The target is a PqqD family protein from a Rhodospirillaceae bacterium: MSRYRRRPGINETPVEEELFLIAGDSGDIFHLDQLAMSIWRALEQPSSIAELSALFAEAFPDVDPGILTKDLAAAIETLLNGDLIEVCD

The starting design is a minibinder of 68 residues: DPNLTKEEIIELYDESLEILREFPEEIRKTSGDFIVHYIKNEEFKRDLRALLKYYQELTRALEELQNQ

Structure prediction before any mutation:
Amino acid sequence: MSRYRRRPGINETPVEEELFLIAGDSGDIFHLDQLAMSIWRALEQPSSIAELSALFAEAFPDVDPGILTKDLAAAIETLLNGDLIEVCD
Amino acid sequence: DPNLTKEEIIELYDESLEILREFPEEIRKTSGDFIVHYIKNEEFKRDLRALLKYYQELTRALEELQNQ
Repeated sequence: MSRYRRRPGINETPVEEELFLIAGDSGDIFHLDQLAMSIWRALEQPSSIAELSALFAEAFPDVDPGILTKDLAAAIETLLNGDLIEVCD
Repeated sequence: DPNLTKEEIIELYDESLEILREFPEEIRKTSGDFIVHYIKNEEFKRDLRALLKYYQELTRALEELQNQ
């Protein structure tokens, strides 16, 4: 089971309930909606998609778990492609 | 900035925040990405990076004033 963690050197600027990330090396900028910001914050601890899904299902009991897992997987893919997070283990 | 009054810092903070509130809608429209949006335009990215840095400085200055 793959786990993910934040890469070092990412600048974070919260603006209200959303977040901008700036990659330290490239200067690339990513904007995270409220759900994506929550995912980013949870990745302060290395986590798998399964672990994130369990955490967020407990935190958001009114959201369809299938939709939540799909959104988590999509967010993780985008963060990986942006070199904002990395696979660990 | 040592020459700025508290009221001037608040005004600049409010102005920068208003500008930043408009960006998420524009970003979402042009990105095509889901909930995490990469900003492609280099001139826009440069301006946004500068604005975000300025906003962080204003936020820090306001926090210092509130702690006095």

The site on the target is formed mostly by strands, which present Thr13, Val15, Phe20 and Ile29 to the binder's two helices. A short binder strand and its flanking loops make backbone hydrogen bonds with target Ile29, His31 and Asp33, beside a patch that includes the helical residues Ala75, Thr78 and Leu79. Acidic side chains, among them target Glu16, Glu18 and Asp28, are scattered around these nonpolar surfaces.

All structures and binding changes here come from a model's predictions for each variant, not from measurement. Each step makes one mutation in the running best, which at first is the starting design.

## Step 1: Val36Ala

Val36, on the binder's strand, rests against target Phe30, Leu32, Ala75, Thr78 and Leu79. The predicted binding outcome for Val36Ala, set against the running best, is a loss. The model cannot place the variant on the target with confidence, so there are no new contacts to read. Removing two methyl groups probably leaves this largely nonpolar pocket underfilled, and valine stays.

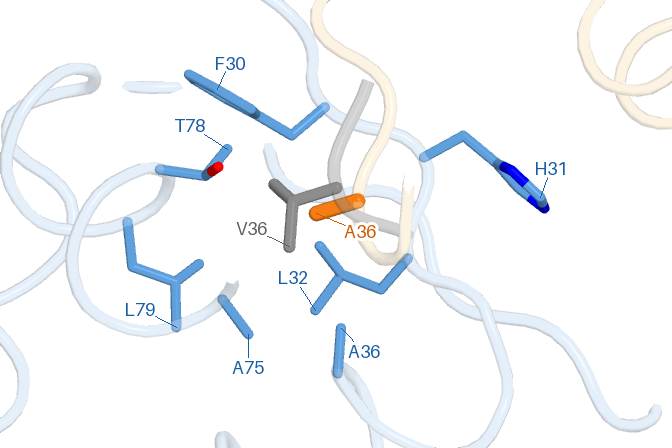
Binder Val36Ala, with the old side chain in gray, the new one in orange, and target residues including Phe30, Leu32, Ala75, Thr78 and Leu79 in blue. Throughout, dashed lines are the polar contacts of just the one model drawn; the text counts only contacts that most of the models share.

## Step 2: Leu52Trp

Leu52, in the binder's second helix, lies on target Thr13 and Phe20. For Leu52Trp, the model expects binding to fall sharply. No reliable arrangement of the complex emerges. The likely reason is that an indole ring does not fit the space leucine occupies between helix and strands, and the mutation is dropped.

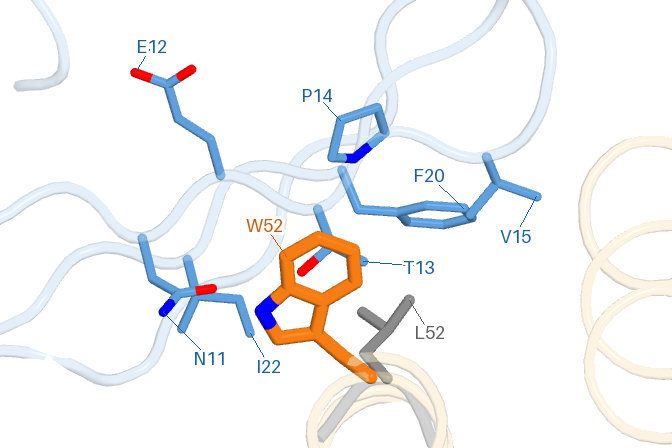
Leu52Trp, with the variant laid onto the earlier design's pose, near target Thr13, Val15, Phe20 and Ile22.

## Step 3: Ile35Tyr

Ile35, in the loop before the binder's strand, touches target Leu35, Ala36 and Ala75 and shares a backbone hydrogen bond with Asp33. The Ile35Tyr variant's modelled engagement with the target likely remains steady. Tyrosine keeps the backbone bond, contacts target Asp33, Leu35 and Asp71, and hydrogen bonds to Asp71. This polar gain may simply offset the loss of contact with the alanines. The running best is unchanged.

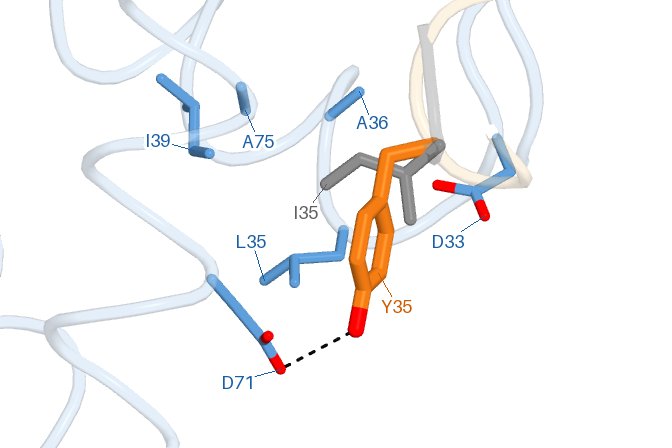
Ile35Tyr beside target Asp33, Leu35, Ala36, Asp71 and Ala75.

## Step 4: Ile35Arg

Ile35Arg replaces the same isoleucine, with its nonpolar contacts to target Leu35, Ala36 and Ala75. Per the model, it probably enhances recognition of the target, and the variant becomes the running best.

Arginine retains the backbone bond and the contact with target Leu35 while forming salt bridges to Asp33 and Asp71. Elsewhere, binder Phe23 meets target Phe20, binder Pro24 leaves Glu18, and binder Ile27 and His37 ease away from His31. The gain plausibly comes from placing a positive charge between two carboxylates on a stem long enough to keep some packing.

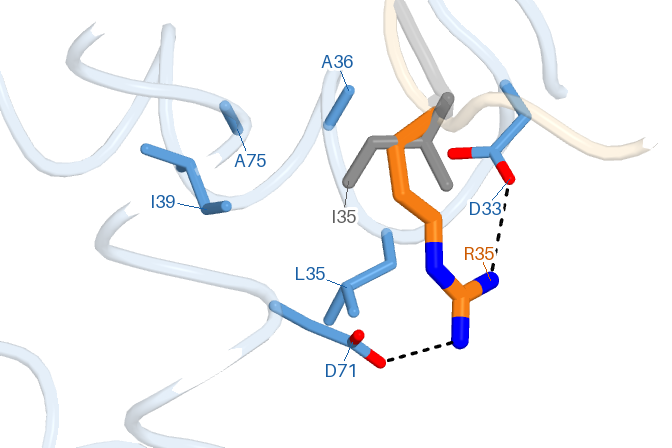
Ile35Arg with target Asp33, Leu35, Ala36, Asp71 and Ala75.

## Step 5: Arg28Met

In the running best, Arg28 of the binder's first helix forms a salt bridge with target Glu18. The calculations indicate that Arg28Met disfavors complex formation. Methionine finds no lasting partner, and binder Leu52 loses a contact with target Ile22. A long but neutral side chain apparently cannot stand in for the charge pair, so arginine remains.

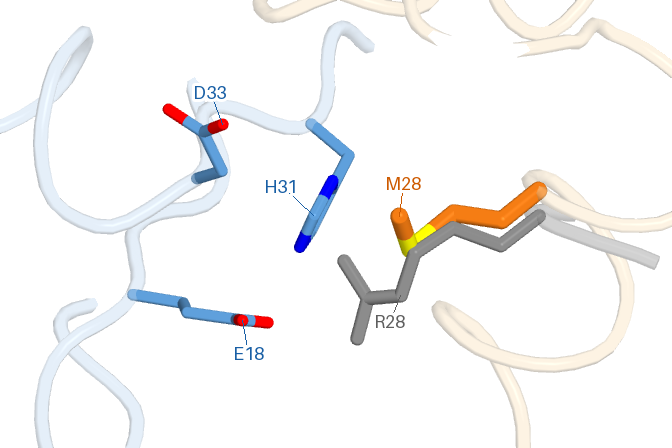
Arg28Met near target Glu18, His31 and Asp33.

## Step 6: Leu48Trp

Leu48, in the binder's second helix, sits against target Phe20 and Ile29. The Leu48Trp mutation reduces predicted affinity and is set aside. Tryptophan only grazes Ile29 and no longer packs with Phe20, although binder Arg49 gains a contact with Ile29. The broad, rigid ring probably cannot settle where leucine does, so its extra nonpolar surface goes unused.

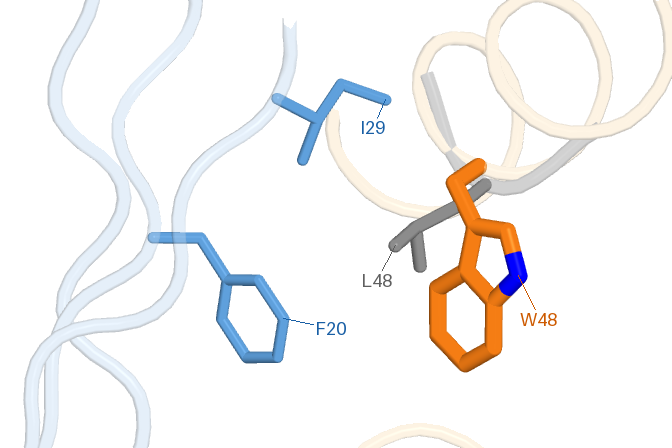
Leu48Trp beside target Phe20 and Ile29.

## Step 7: Gln66Ala

Gln66 lies near the end of the binder's second helix and has no persistent contact with the target. Relative to the running best, the computed outcome for Gln66Ala is a wash. Alanine makes no contact either, while binder Ile27 regains its packing with target His31. The position seems too remote from the interface to matter, and the mutation is not carried forward.

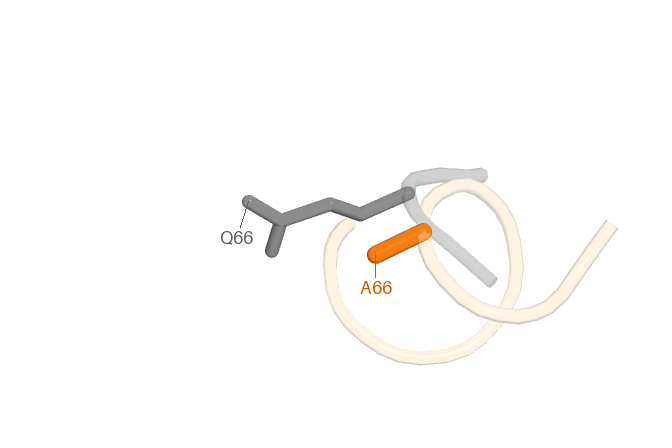
Gln66Ala, with no target residue close enough to be drawn.

## Step 8: Arg35Gln

Binder Arg35 bridges target Asp33 and Asp71 and leans on Leu35. For Arg35Gln, binding is expected to fall steeply. Glutamine still touches Asp33 and holds it through backbone hydrogen bonding, but the salt bridges and the contact with target Leu35 disappear. Renewed packing of binder Ile27 with target His31 does not compensate. Glutamine seems to supply neither the charge of arginine nor the packing of isoleucine or tyrosine, and Arg35 is retained.

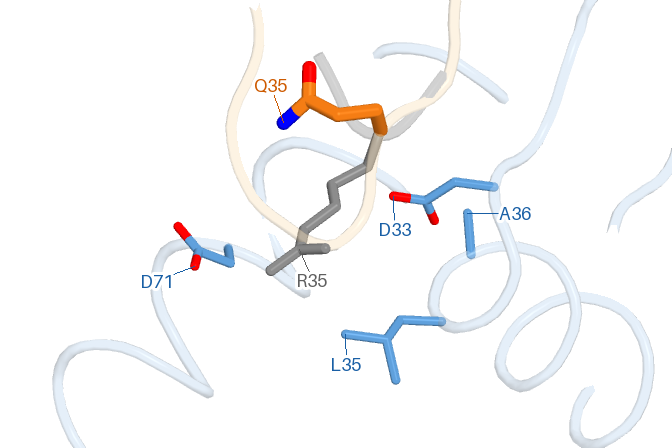
Arg35Gln among target Asp33, Leu35, Ala36 and Asp71.

## Step 9: Leu52Arg

In the running best, binder Leu52 contacts target Thr13, Phe20 and Ile22. The Leu52Arg variant's predicted engagement with the target likely fades a great deal, and leucine stays. The model arrives at no dependable binding mode. Arginine would presumably bury a charge with no acidic partner among these residues. Taken with the tryptophan result, this suggests that the position needs both moderate size and nonpolar character.

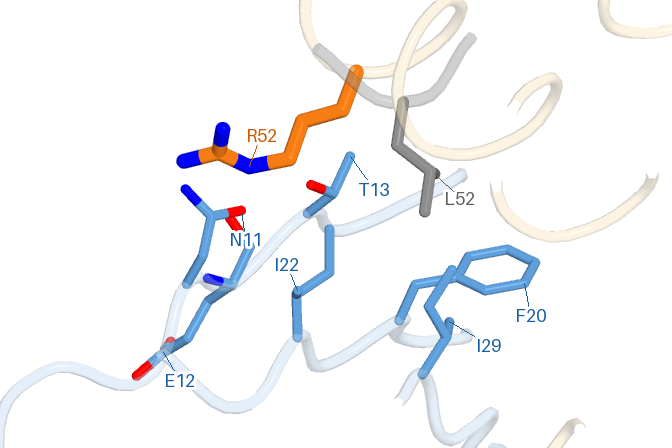
Leu52Arg, with the variant superimposed on the earlier design's pose, near target Thr13, Phe20, Ile22 and Ile29.

## Step 10: Ile27Val

Ile27, in the binder's first helix, only brushes target His31 at this stage. According to the model, Ile27Val probably impairs recognition, and it is not kept. Valine has no stable contact with the target, and binder Phe23 parts from target Phe20. The shorter side chain may fall just out of reach and loosen the packing nearby, though so light an original contact explains the loss only in part.

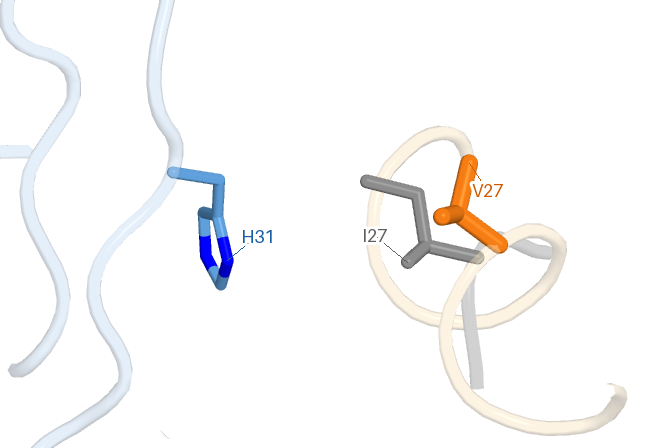
Ile27Val near target His31.

## Step 11: Pro24Ile

Pro24, also in the binder's first helix, touches target His31. The calculations indicate that Pro24Ile strongly favors complex formation, and this variant, which also carries Arg35, becomes the running best.

Isoleucine packs against target Val15 and Phe20, and binder Ile27 now settles on both Phe20 and His31. Binder Phe23, Arg49 and Leu52 give up packing with target Phe20, Gly27 and Ile22, respectively. The branched side chain probably covers a nonpolar patch that proline left open. Restoring a backbone NH may also help the helix sit better against the target.

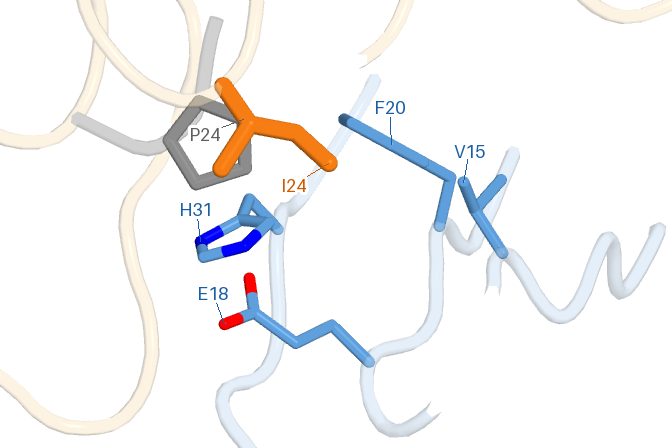
Pro24Ile with target Val15, Glu18, Phe20 and His31.

## Step 12: Tyr55Phe

Tyr55, in the binder's second helix, lies over target Thr13 and Val15. The Tyr55Phe mutation is about neutral with respect to predicted affinity. Phenylalanine keeps Val15 and loses Thr13, while binder His37 gains packing and a hydrogen bond with target His31. The hydroxyl appears to contribute little on balance, and the running best keeps its tyrosine.

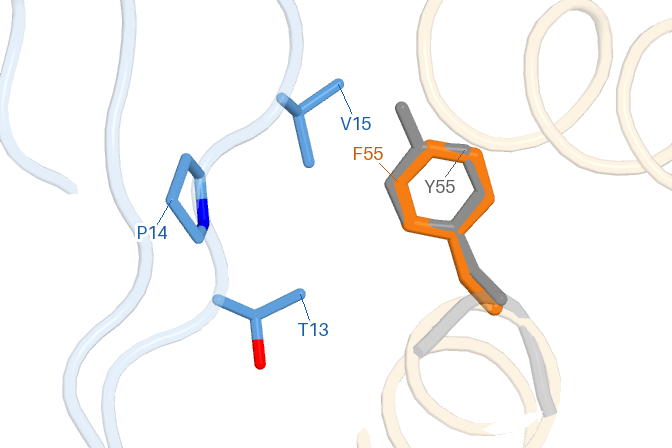
Tyr55Phe beside target Thr13, Pro14 and Val15.

## Step 13: Ile24Phe

Binder Ile24 covers target Val15 and Phe20. Compared with the running best, the predicted outcome for Ile24Phe is a large loss, so isoleucine remains. Phenylalanine touches the same residues and adds target Glu18 and His31, so the contacts alone do not explain the result. The ring may crowd the interface or screen the Glu18 carboxylate from water. Touching more residues need not mean fitting better.

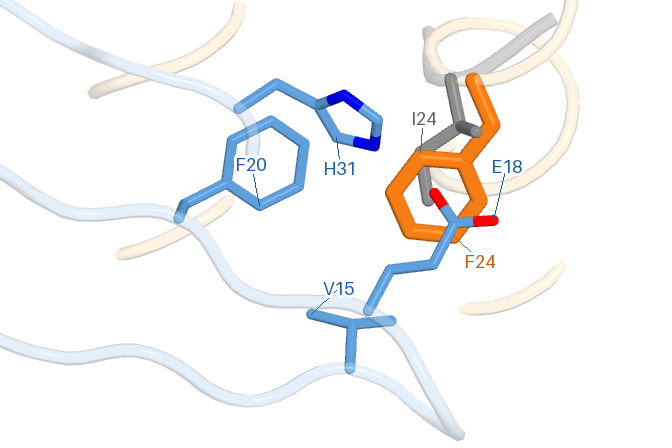
Ile24Phe among target Val15, Glu18, Phe20 and His31.

## Step 14: Ile27His

Binder Ile27 now rests on target Phe20 and His31. For Ile27His, the model expects binding to drop markedly, and the mutation is discarded. Histidine holds neither contact, and in the other helix binder Gln56 loses its hydrogen bond and packing with target Thr13. Binder Phe23 picks up target Phe20, and binder Arg49 picks up Ile22 and Gly27. These scattered changes suggest that the binder shifts when a polar ring replaces the aliphatic side chain.

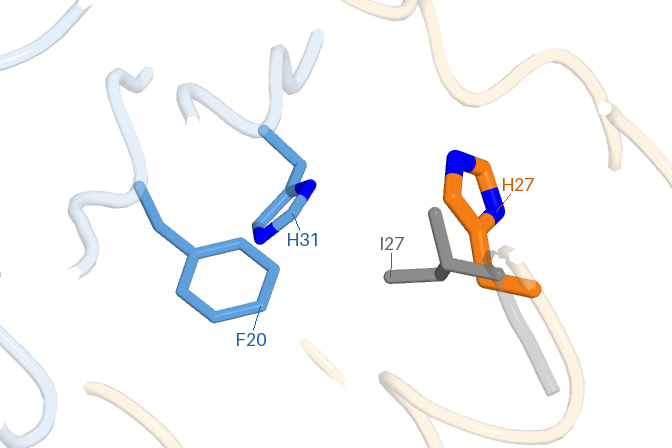
Ile27His near target Phe20 and His31.

## Step 15: Leu48Met

Binder Leu48 still spans target Phe20 and Ile29. In the model, the Leu48Met variant's engagement with the target likely weakens. Methionine keeps Phe20 but lets go of Ile29. Since neither methionine nor tryptophan holds both partners, the branched shape of leucine probably matters as well as its hydrophobicity. Leucine is retained.

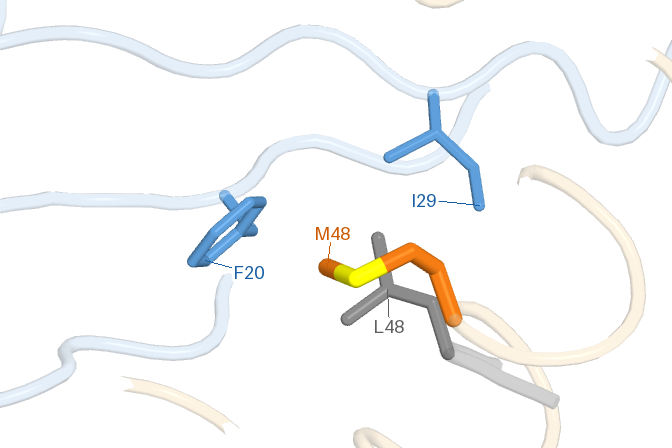
Leu48Met with target Phe20 and Ile29.

## Step 16: Tyr38Lys

Tyr38, on the binder's strand, lies against target Asp28 and Phe30 and hydrogen bonds to Asp28. Per the model, Tyr38Lys probably improves recognition, and the variant becomes the running best. Lysine contacts both residues and forms a salt bridge with Asp28, while binder Arg49 gains packing with target Ile29. Its methylene chain likely does enough of the ring's work on Phe30, and its charged tip suits the carboxylate better than a hydroxyl does.

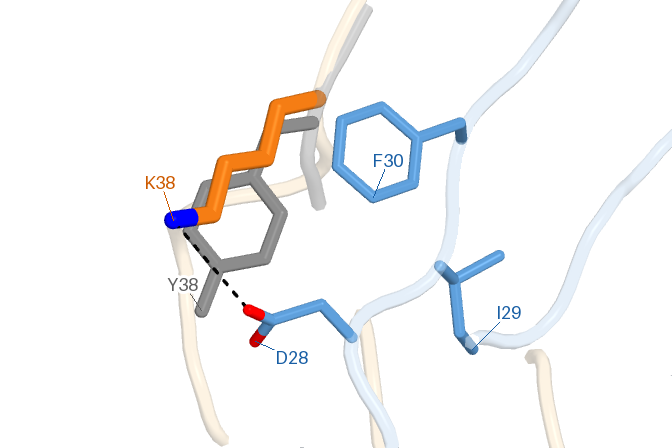
Tyr38Lys beside target Asp28, Ile29 and Phe30.

## What the target asks of a binder

The best design overall carries Pro24Ile, Ile35Arg and Tyr38Lys: DPNLTKEEIIELYDESLEILREFIEEIRKTSGDFRVHKIKNEEFKRDLRALLKYYQELTRALEELQNQ

It is predicted to bind far better than the starting design, and its interface is modelled with confidence.

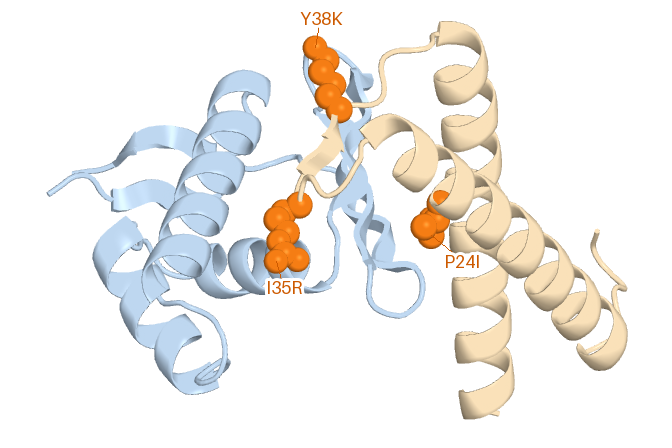
The whole final complex, with the target in pale blue, the binder in pale orange and the side chains that differ from the start as orange spheres.

The predictions favor a binder that pairs its backbone with target Ile29, His31 and Asp33 and covers the adjacent nonpolar surface with branched aliphatic side chains. Binder Val36 fills the pocket by target Phe30 and Leu32, while binder Ile24, Ile27, Leu48 and Leu52 gather around target Phe20.

Around that core, they favor long, positively charged side chains within reach of the target's acids: binder Arg35 for Asp33 and Asp71, binder Lys38 for Asp28, and binder Arg28 for Glu18. Binder Arg21 and Lys45 form similar modelled pairs with target Glu16 and Asp28, though no step tests them. Binder position 55 accepts either tyrosine or phenylalanine, and trimming position 66 makes little difference.

The changes to avoid in the binder, by the same predictions, are large aromatic rings at 24, 48 and 52, shorter side chains at 27 and 36, methionine at 48, polar or charged groups at 27 and 52, and removal of the positive charge at 28 or 35.